Target, an SCP2 domain-containing protein from an Acidimicrobiia bacterium: MGPHPFLSPEWIEAALVLREELASAAPIPVHVARVNLVVTDTPFDDGQFRAYIDTEAGGPLPIPGTLDNADATVILDYPAALAAFVTDDPDIVAHGFLTGTLRVDGDLALVLILFGEGMTDEQAAFARHAQTRLRAITILSED

Starting antibody Fv, numbered sequentially along each chain: VH: EVKLVESEGGLVQPGSSMKFSCTASGFTFSSYIMAWVRQVPGKGLEWVANIYRSGKYIDYLDSLKSRFIISRDNAKNILYLQMSSLKSEDTATYYCARLGIGLYFEYWGQGTTLTVSS VL: DIVMTQSQKFMSTSVGDRVSVTCKASQNINNFLAWYQQKPGQSPKALIYSASNRVSGVPDRFTGSGSGTDFTLTINNVQSEDLAYFCQQTATPNMTFGGGTKLEIK

A model of the two together, with the target as the first chain:
């Protein structure tokens, strides 16, 4: 199977398989966090993709869907989501929030922690590994 | 112990340039957003600029962005502020600061004073 | 730009008192607000972030409250070194500060 466009149906299917493979290796979370993600302006379906992170129910890896009572919701566009999850831009969430290109409703500190602040060495190593695997399934444009 | 030490300040004439450095120790410098904040006599605290962890993103106070350049050297753990075309209203104590989680100024240097007078 | 107003520039108090320092934002900033203390001749010290979270190592006599546009820093058991307090919005890159409130300790 070749790589797929980020958040395409084929990409999501491959990412869920990858998540299952990585689940047992995920480090014990330092922080309890329940965060919804809304990716806007996607080139698929109705232009939105919804996922969540629940550190107690599958570790730090996103799952398609929405939590009813999350600590925060992050709203970001398709290029910002690619940068945050696939191309390892550690500043995209903080910069996006401050400039208004990314919105956070709720607990900003928990969101920043999930996107790289305060990671243990073990968590950072796991995150780099997961990112490498995600990059391998993702079509990255030349520009 | 987190430590931020600004370079020596000075007295300069209007139109001059000045560069401050801030030497950081006691933490992984490249993992934090860094900032300059100044305290203007009679006007209080004023944010100057942020530079993000990778150095890819920078925010400036709009009135200063044509004259001030923030930069960082992650290999040497040094934050810089290059100031040009200095005006009397740039007279202030300049603080190097590290942003904490939650985007507040968690640690501050001791400050360095710039005086711009004719 | 978001204007942060601390309407009380000076407050008289005594050691052991409870005081409340107020801060008003010109528009809704949710809970994206920090409080700082500054002593004469010293750099500012962070006390509170996200309106109500104490920075590590800050005594529990400092309490932050409020959301939206109206915020309060409550100081219990005022001590002789408690001098000046500033609020700051952290919702936009132009992280504007309030003008400050100075305690005059009797």
């Amino acid at each position: 199977m070749g790589p797929h466009p980020f958040l395409s149906p084929e990409w999501i299917e491959a990412a869920l398989v990858l998540r299952e493979e990585l689940a047992s290796a995920a480090p014990i979370p330092v922080h309890v966090a329940r965060v919804n993600l809304v990716v806007t302006d996607t080139p698929f379906d109705d232009g939105q993709f919804r996922a969540y992170i629940d550190t107690e129910a599958g570790g730090p890896l996103p799952i398609p869907g929405t939590l009813d009572n999350a600590d925060a919701t992050v709203i970001l566009d398709y290029p910002a989501a690619l940068a945050a999850f696939v191309t390892d831009d550690p500043d995209i969430v903080a910069h996006g929030f401050l400039t208004g290109t990314l919105r956070v409703d709720g607990d900003l500190a928990l969101v920043l922690i999930l996107f790289g602040e305060g990671m243990t060495d073990e968590q950072a190593a796991f995150a780099r590994h997961a990112q490498t695997r995600l990059r391998a399934i993702t079509i990255l444009s030349e520009d | 112990e987190v430590k931020l030490v600004e370079s020596e300040g000075g007295l300069v004439q209007p139109g001059s340039s000045m560069k401050f450095s801030c030497t950081a120790s006691g933490f992984t410098f490249s993992s934090y957003i860094m900032a300059w904040v100044r305290q203007v006599p009679g006007k209080g605290l004023e944010w100057v600029a942020n530079i993000y962890r990778s150095g890819k993103y920078i925010d400036y106070l709009d009135s200063l962005k044509s004259r001030f350049i923030i930069s960082r050297d992650n290999a040497k753990n040094i934050l810089y502020l290059q100031m040009s075309s200095l005006k009397s209203e740039d007279t202030a104590t300049y603080y190097c600061a590290r942003l904490g989680i939650g985007l507040y100024f968690e640690y501050w240097g001791q400050g360095t004073t710039l005086t711009v007078s004719s | 730009d978001i204007v942060m107003t601390q309407s009380q520039k000076f407050m008289s108090t005594s050691v052991g008192d409870r005081v409340s320092v107020t801060c008003k934002a010109s528009q809704n900033i949710n809970n994206f607000l920090a409080w700082y203390q500054q002593k004469p001749g010293q750099s500012p010290k962070a006390l509170i972030y996200s309106a109500s979270n104490r920075v590590s190592g800050v005594p529990d006599r400092f309490t932050g409250s409020g959301s939206g546009t109206d915020f309060t820093l409550t100081i219990n058991n005022v001590q002789s070194e408690d001098l000046a307090y500033f609020c700051q919005q952290t919702a936009t890159p132009n992280m504007t500060f309030g003008g400050g409130t100075k305690l005059e300790i009797k």

All structures and binding effects here are computed predictions, not experimental findings.

## Step 1: heavy-chain Y52D + R53K

In CDR-H2, Tyr52 rests against target Asp91, Ala94 and His95, while Arg53 salt-bridges Asp91 and hydrogen-bonds to the Pro90 backbone. The variant's predicted grip loosens sharply. No reliable pose emerges, possibly because the new carboxylate is repelled by target Asp91.

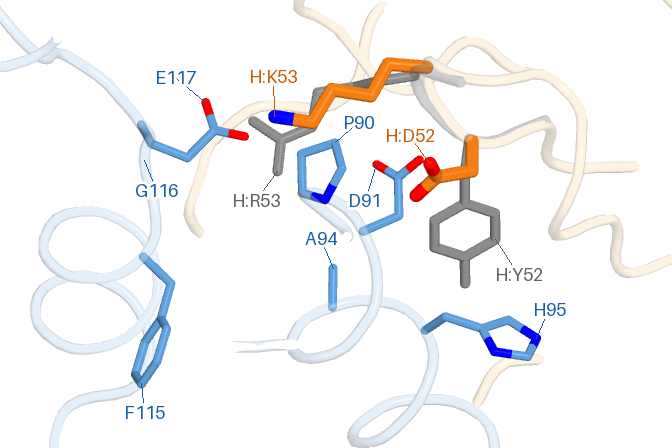
Heavy-chain Y52D + R53K overlaid on the earlier pose near target Asp91 and His95, with old side chains gray, new ones orange and target residues blue. Only one of the repeated predictions is pictured each time, with dashes for its possible hydrogen bonds; some don't hold up in repeat predictions, and the text doesn't count them.

## Step 2: light-chain F32Y + P93V

Phe32 in CDR-L1 touches target Phe97 and Leu108, and Pro93 in CDR-L3 touches Leu98 and Thr99. So, variant versus running best: the variant is predicted to bind tighter, and both substitutions carry forward. Tyr32 keeps the packing and hydrogen-bonds to the target backbone at Val104 and Gly106. Val93, which has the amide hydrogen that proline lacks, bonds backbone to backbone with Leu98. Either could explain the gain.

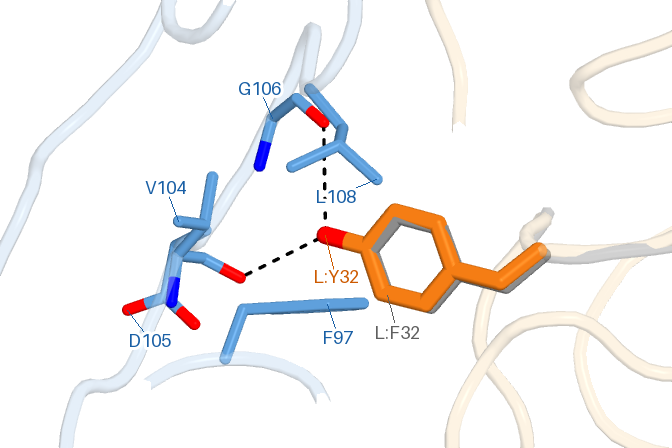
Light-chain F32Y beside target Phe97, Val104, Gly106 and Leu108.

## Step 3: heavy-chain R53N + light-chain M95Y

Arg53 pairs with target Asp91, and Met95 in CDR-L3 contacts Leu98. Relative to the running best, these substitutions greatly weaken the modelled association. Tyr95 still touches Leu98 and Asn53 hydrogen-bonds to target Glu117, but the salt bridge is gone. Lost charge is a plausible cause, though the bulkier tyrosine may contribute.

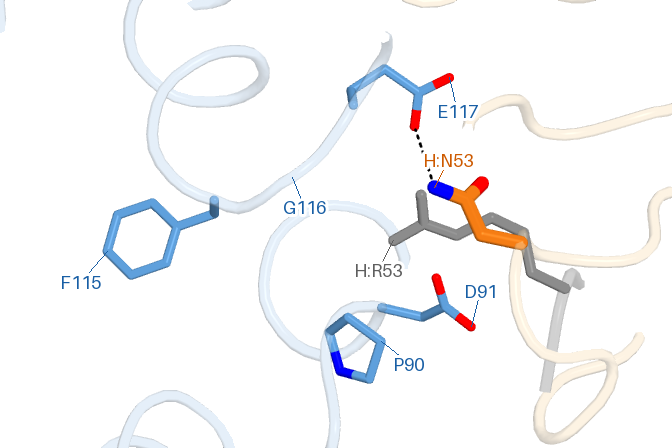
Heavy-chain R53N near target Asp91 and Glu117.

## Step 4: heavy-chain Y52S + I101N

Tyr52 covers target Asp91, Ala94 and His95, and Ile101 in CDR-H3 meets Ala109, Ile113 and Glu117. The predicted grip neither tightens nor loosens appreciably, so the running best stays. Ser52 hydrogen-bonds to Asp91, Asn101 retains Ala109 and Ile113, and heavy-chain Ser31 gains bonds to the target backbone. These polar gains may offset the lost packing.

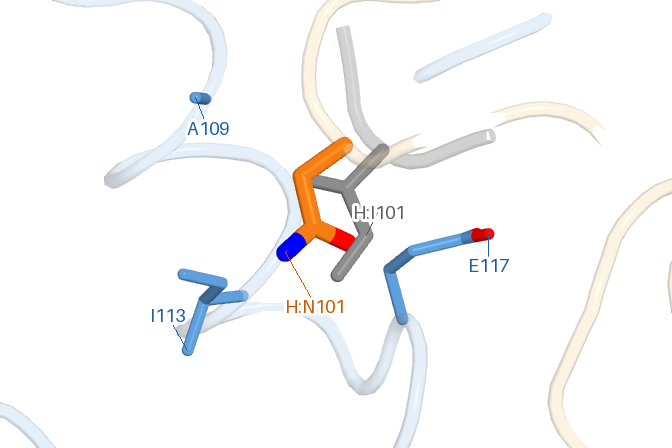
Heavy-chain I101N beside target Ala109, Ile113 and Glu117.

## Step 5: light-chain Y32R + A91W

Tyr32 combines packing on target Phe97 and Leu108 with bonds to the target backbone, while Ala91 in CDR-L3 grazes Phe97 and Leu98. Against the running best, the variant is predicted to bind more weakly. Arg32 keeps the packing but loses the bonds, and Trp91 leans on Phe97. Charge beside this hydrophobic patch, or crowding by tryptophan, could be responsible.

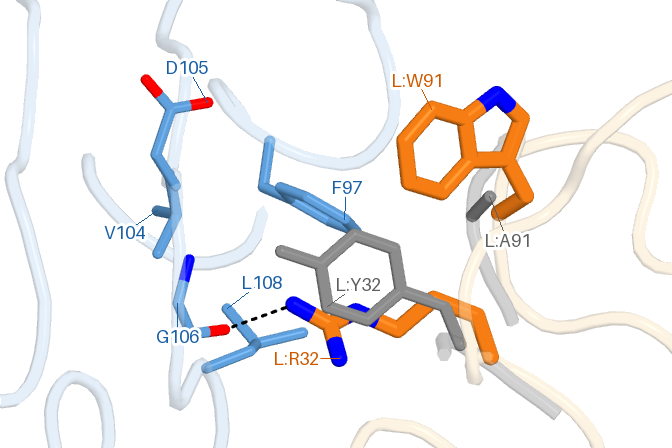
Light-chain Y32R + A91W near target Phe97 and Leu108.

## Step 6: heavy-chain R53Q

Arg53 engages target Pro90 and Asp91. Relative to the running best, R53Q weakens the predicted association. Gln53 still touches Asp91 and keeps its backbone hydrogen bond, but cannot form a salt bridge. Since this substitution comes alone, it is better evidence than step 3 that positive charge matters here.

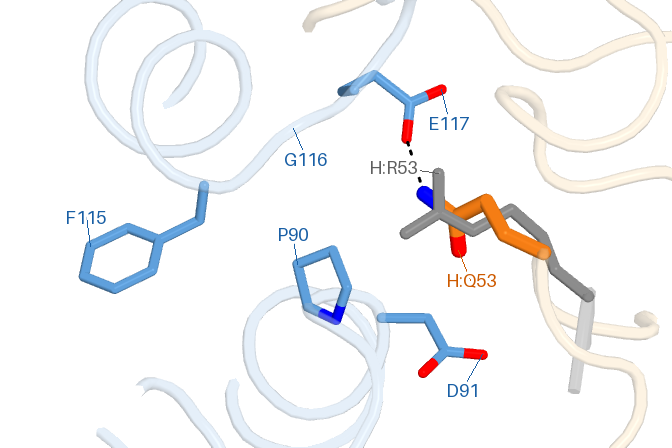
Heavy-chain R53Q near target Pro90, Asp91 and Glu117.

## Step 7: heavy-chain G102P + light-chain T92V

Gly102 in CDR-H3 only brushes target Leu108, Ala109 and Leu112, as Thr92 in CDR-L3 does Leu98. The modelled grip tightens, and this becomes the running best. Pro102 nestles against Leu108 and Ala109, heavy-chain Ser31 bonds to the backbone of target Gly118 and Met119, and Val92 remains peripheral. Proline plausibly adds nonpolar surface and stiffens the loop, although its effect is not isolated.

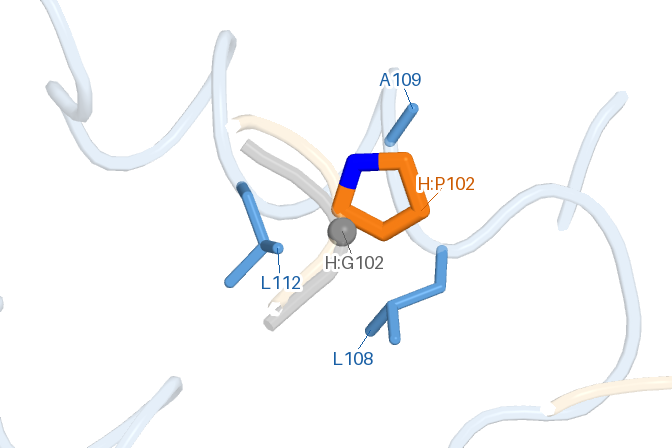
Heavy-chain G102P beside target Leu108, Ala109 and Leu112.

## Step 8: heavy-chain Y32H + D59P

Tyr32 in CDR-H1 lies against target Gly118, and Asp59 in CDR-H2 hydrogen-bonds to His95. So, variant versus running best: weaker predicted binding. His32 preserves its contact, but Pro59 has no lasting one. The missing bond, or backbone strain from proline, may explain the drop.

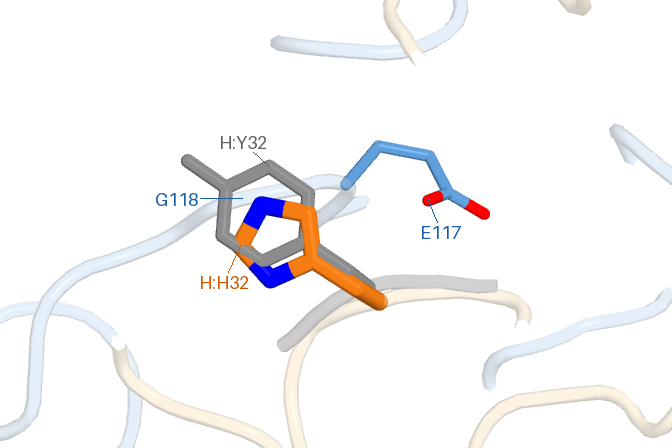
Heavy-chain Y32H near target Glu117 and Gly118.

## Step 9: heavy-chain Y52N + K56N

Tyr52 sits on target Asp91, Ala94 and His95, and nearby Lys56 now salt-bridges Asp88. Relative to the running best, the pair leaves the computed association about the same and is not kept. Asn52 hydrogen-bonds to the Asp91 backbone, while Asn56 hardly reaches Asp88. The Lys56 salt bridge therefore looks dispensable, at least in this combination.

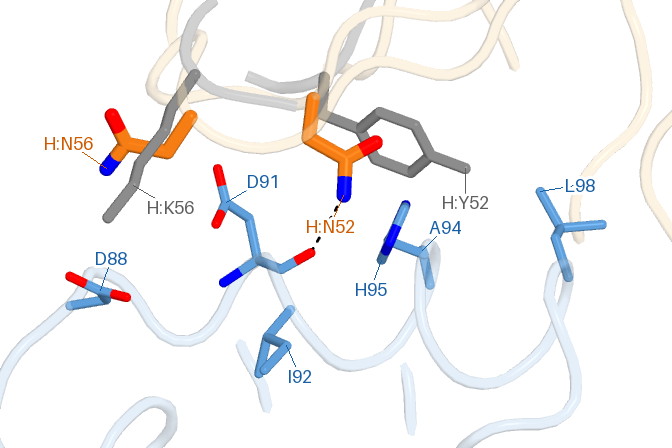
Heavy-chain Y52N + K56N near target Asp88, Asp91 and His95.

## Step 10: light-chain V92T + V93Y

Val92 skims target Leu98, while Val93 packs against it and bonds to its backbone. The predicted grip is essentially unchanged, and the valines stay. Thr92 remains marginal, and Tyr93 keeps the backbone bond while also reaching target Thr99. That bond may matter more than side-chain size at position 93.

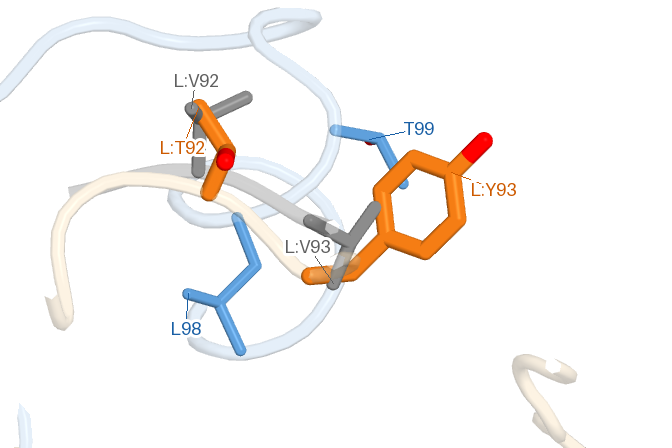
Light-chain V92T + V93Y beside target Leu98 and Thr99.

## Step 11: heavy-chain R53K + Y57M

Arg53 now salt-bridges target Asp89, Asp91 and Glu117. Tyr57, also in CDR-H2, hydrogen-bonds to Asp88 and contacts Asp91, Ile92 and His95. Variant and running best are predicted to bind about equally, so nothing carries forward. Lys53 still bridges Asp91 and Glu117, and Met57 covers similar surface. Lysine appears tolerable, which points to Y52D as the likelier problem in step 1.

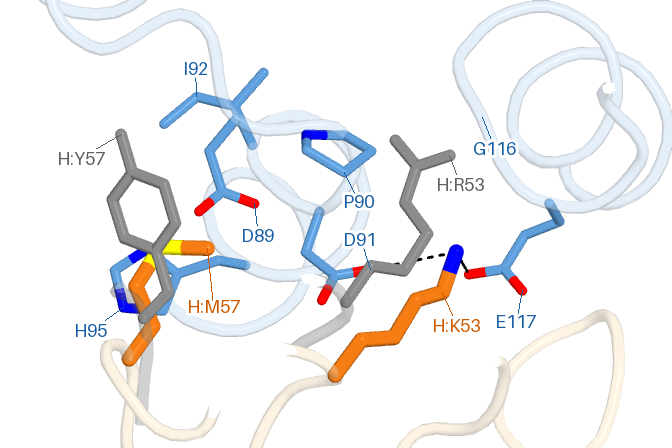
Heavy-chain R53K + Y57M among target Asp91, Ile92, His95 and Glu117.

## Step 12: light-chain T90V + V92T

In CDR-L3, Thr90 lightly touches target Phe97 and Leu98, and Val92 grazes Leu98. Relative to the running best, the pair weakens the modelled association. The new residues are just as peripheral, so their contacts do not explain it. V92T was tolerated in step 10, which casts some suspicion on T90V.

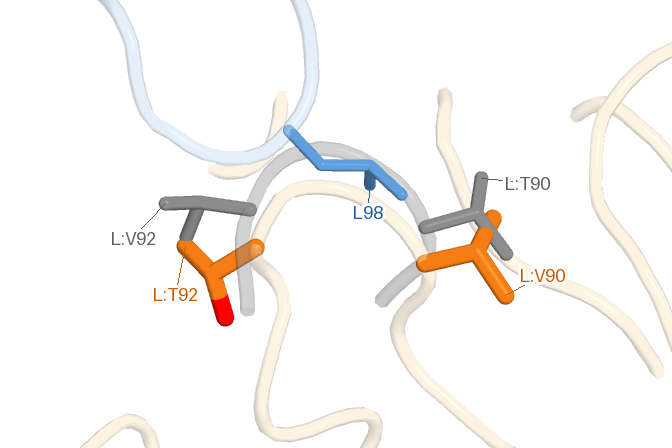
Light-chain T90V + V92T near target Leu98.

## Step 13: heavy-chain T28D + Y52L

Thr28 in CDR-H1 skirts target Met119, Thr120 and Asp121, while Tyr52 contacts Asp91, Ala94 and His95. The predicted grip loosens. Leu52 reaches the same residues, but Asp28 makes no stable contact and heavy-chain Ser31 loses its bonds to the target backbone. Repulsion from target Asp121 may displace the loop, or leucine may fit less well than the ring.

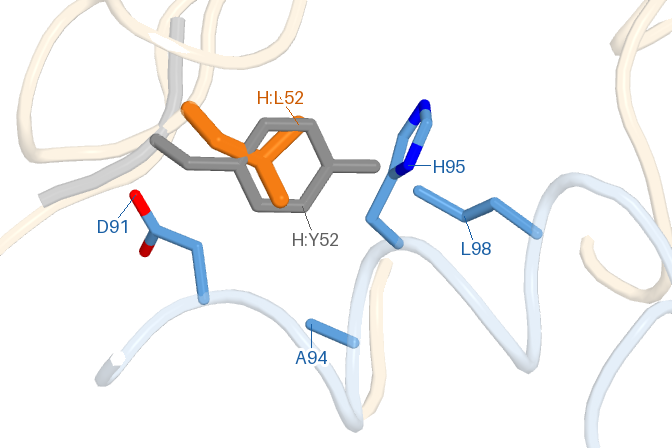
Heavy-chain Y52L beside target Asp91, Ala94 and His95.

## Step 14: heavy-chain S31K + L103R

Ser31 in CDR-H1 fits against target Gly118 and Met119, and Leu103 in CDR-H3 sits among Phe97, Leu98 and Leu112. So, variant versus running best: the variant is predicted to bind far more weakly. The complex cannot be placed with confidence. Forcing arginine into a hydrophobic patch is probably costly, and lysine may also crowd the target loop.

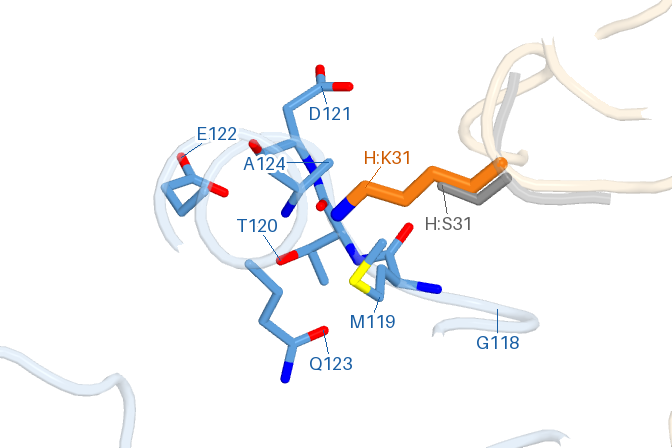
Heavy-chain S31K overlaid on the earlier pose near target Gly118, Met119 and Asp121.

## Step 15: heavy-chain N50R

Asn50 in CDR-H2 makes only glancing contact with target Leu98. Relative to the running best, N50R strengthens the predicted association and carries forward. Arg50 touches Leu98 just as lightly, so direct contacts do not account for the gain. Longer-range attraction to the acidic target is one possibility.

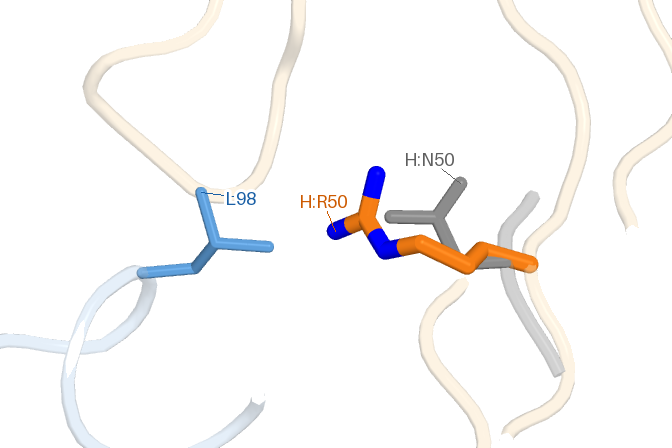
Heavy-chain N50R near target Leu98.

## Step 16: heavy-chain Y52N

With Arg50 in place, Tyr52 still rests on target Asp91, Ala94 and His95. The variant's modelled grip loosens. Asn52 bonds to the Asp91 backbone but gives up Ala94 and His95, suggesting that the ring's packing is useful. The neutral results in steps 4 and 9 may reflect their accompanying substitutions or the absence of Arg50.

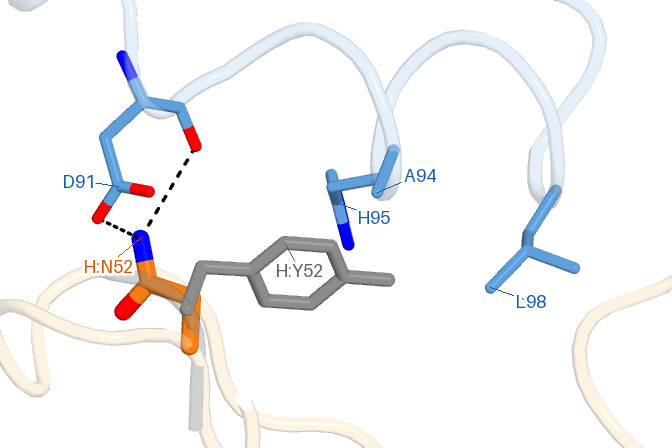
Heavy-chain Y52N beside target Asp91, Ala94 and His95.

## Step 17: heavy-chain Y52R + light-chain Y32H

Tyr52 lies along target Asp91, Ala94 and His95, and Tyr32 against Phe97 and Leu108. Compared with the running best, the variant is predicted to bind much more weakly. No dependable pose results. Replacing both tyrosines may disrupt packing in both chains, but their shares cannot be separated.

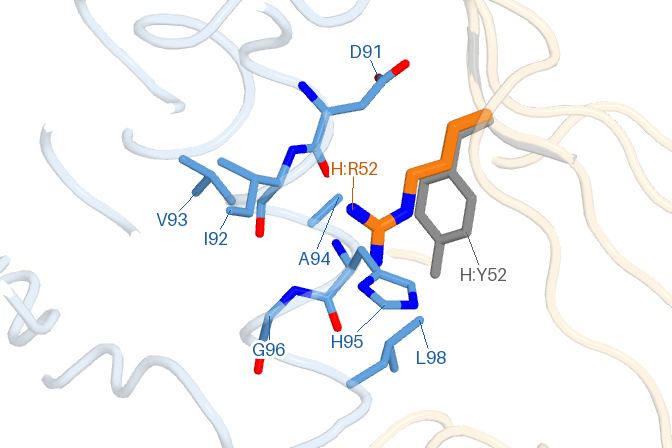
Heavy-chain Y52R overlaid on the earlier pose near target Asp91, Ala94 and His95.

## What the predictions favor

The overall best comes from step 15 and carries heavy-chain N50R + G102P and light-chain F32Y + T92V + P93V. It has a confidently modelled interface and is predicted to bind far better than the start.

Final sequence: VH: EVKLVESEGGLVQPGSSMKFSCTASGFTFSSYIMAWVRQVPGKGLEWVARIYRSGKYIDYLDSLKSRFIISRDNAKNILYLQMSSLKSEDTATYYCARLGIPLYFEYWGQGTTLTVSS VL: DIVMTQSQKFMSTSVGDRVSVTCKASQNINNYLAWYQQKPGQSPKALIYSASNRVSGVPDRFTGSGSGTDFTLTINNVQSEDLAYFCQQTAVVNMTFGGGTKLEIK

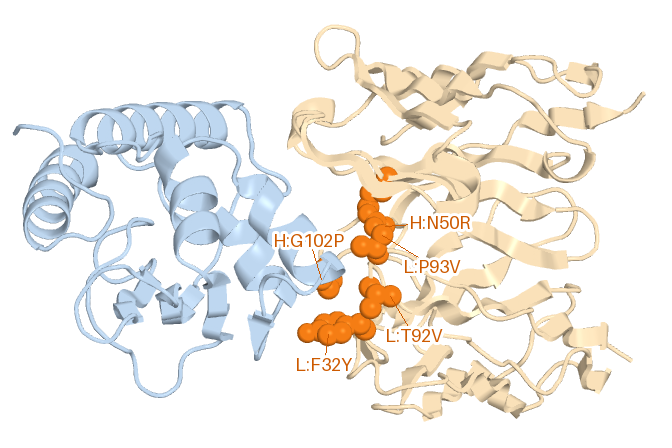
The final complex, with the target pale blue, the binder pale orange and side chains that differ from the start as orange spheres.

On the target's acidic side, around Asp91 and Glu117, the predictions favor a positive residue at heavy-chain 53. They also favor tyrosine at heavy-chain 52, against target Ala94 and His95, and arginine at heavy-chain 50, for reasons that remain unclear. Heavy-chain Ser31 and Asp59, which bond to the target's Gly118 loop and His95 respectively, look worth keeping.

On the hydrophobic side, around target Phe97, Leu98, Leu108, Ala109 and Leu112, they favor heavy-chain Pro102 and Leu103, light-chain Tyr32, and a non-proline residue at light-chain 93 that can bond to the Leu98 backbone.

The predictions argue against neutralizing heavy-chain 53, putting aspartate at heavy-chain 28 or 52 near the target's own acids, and placing charged side chains on the hydrophobic patch. Only the first of these warnings is backed by a substitution tested alone.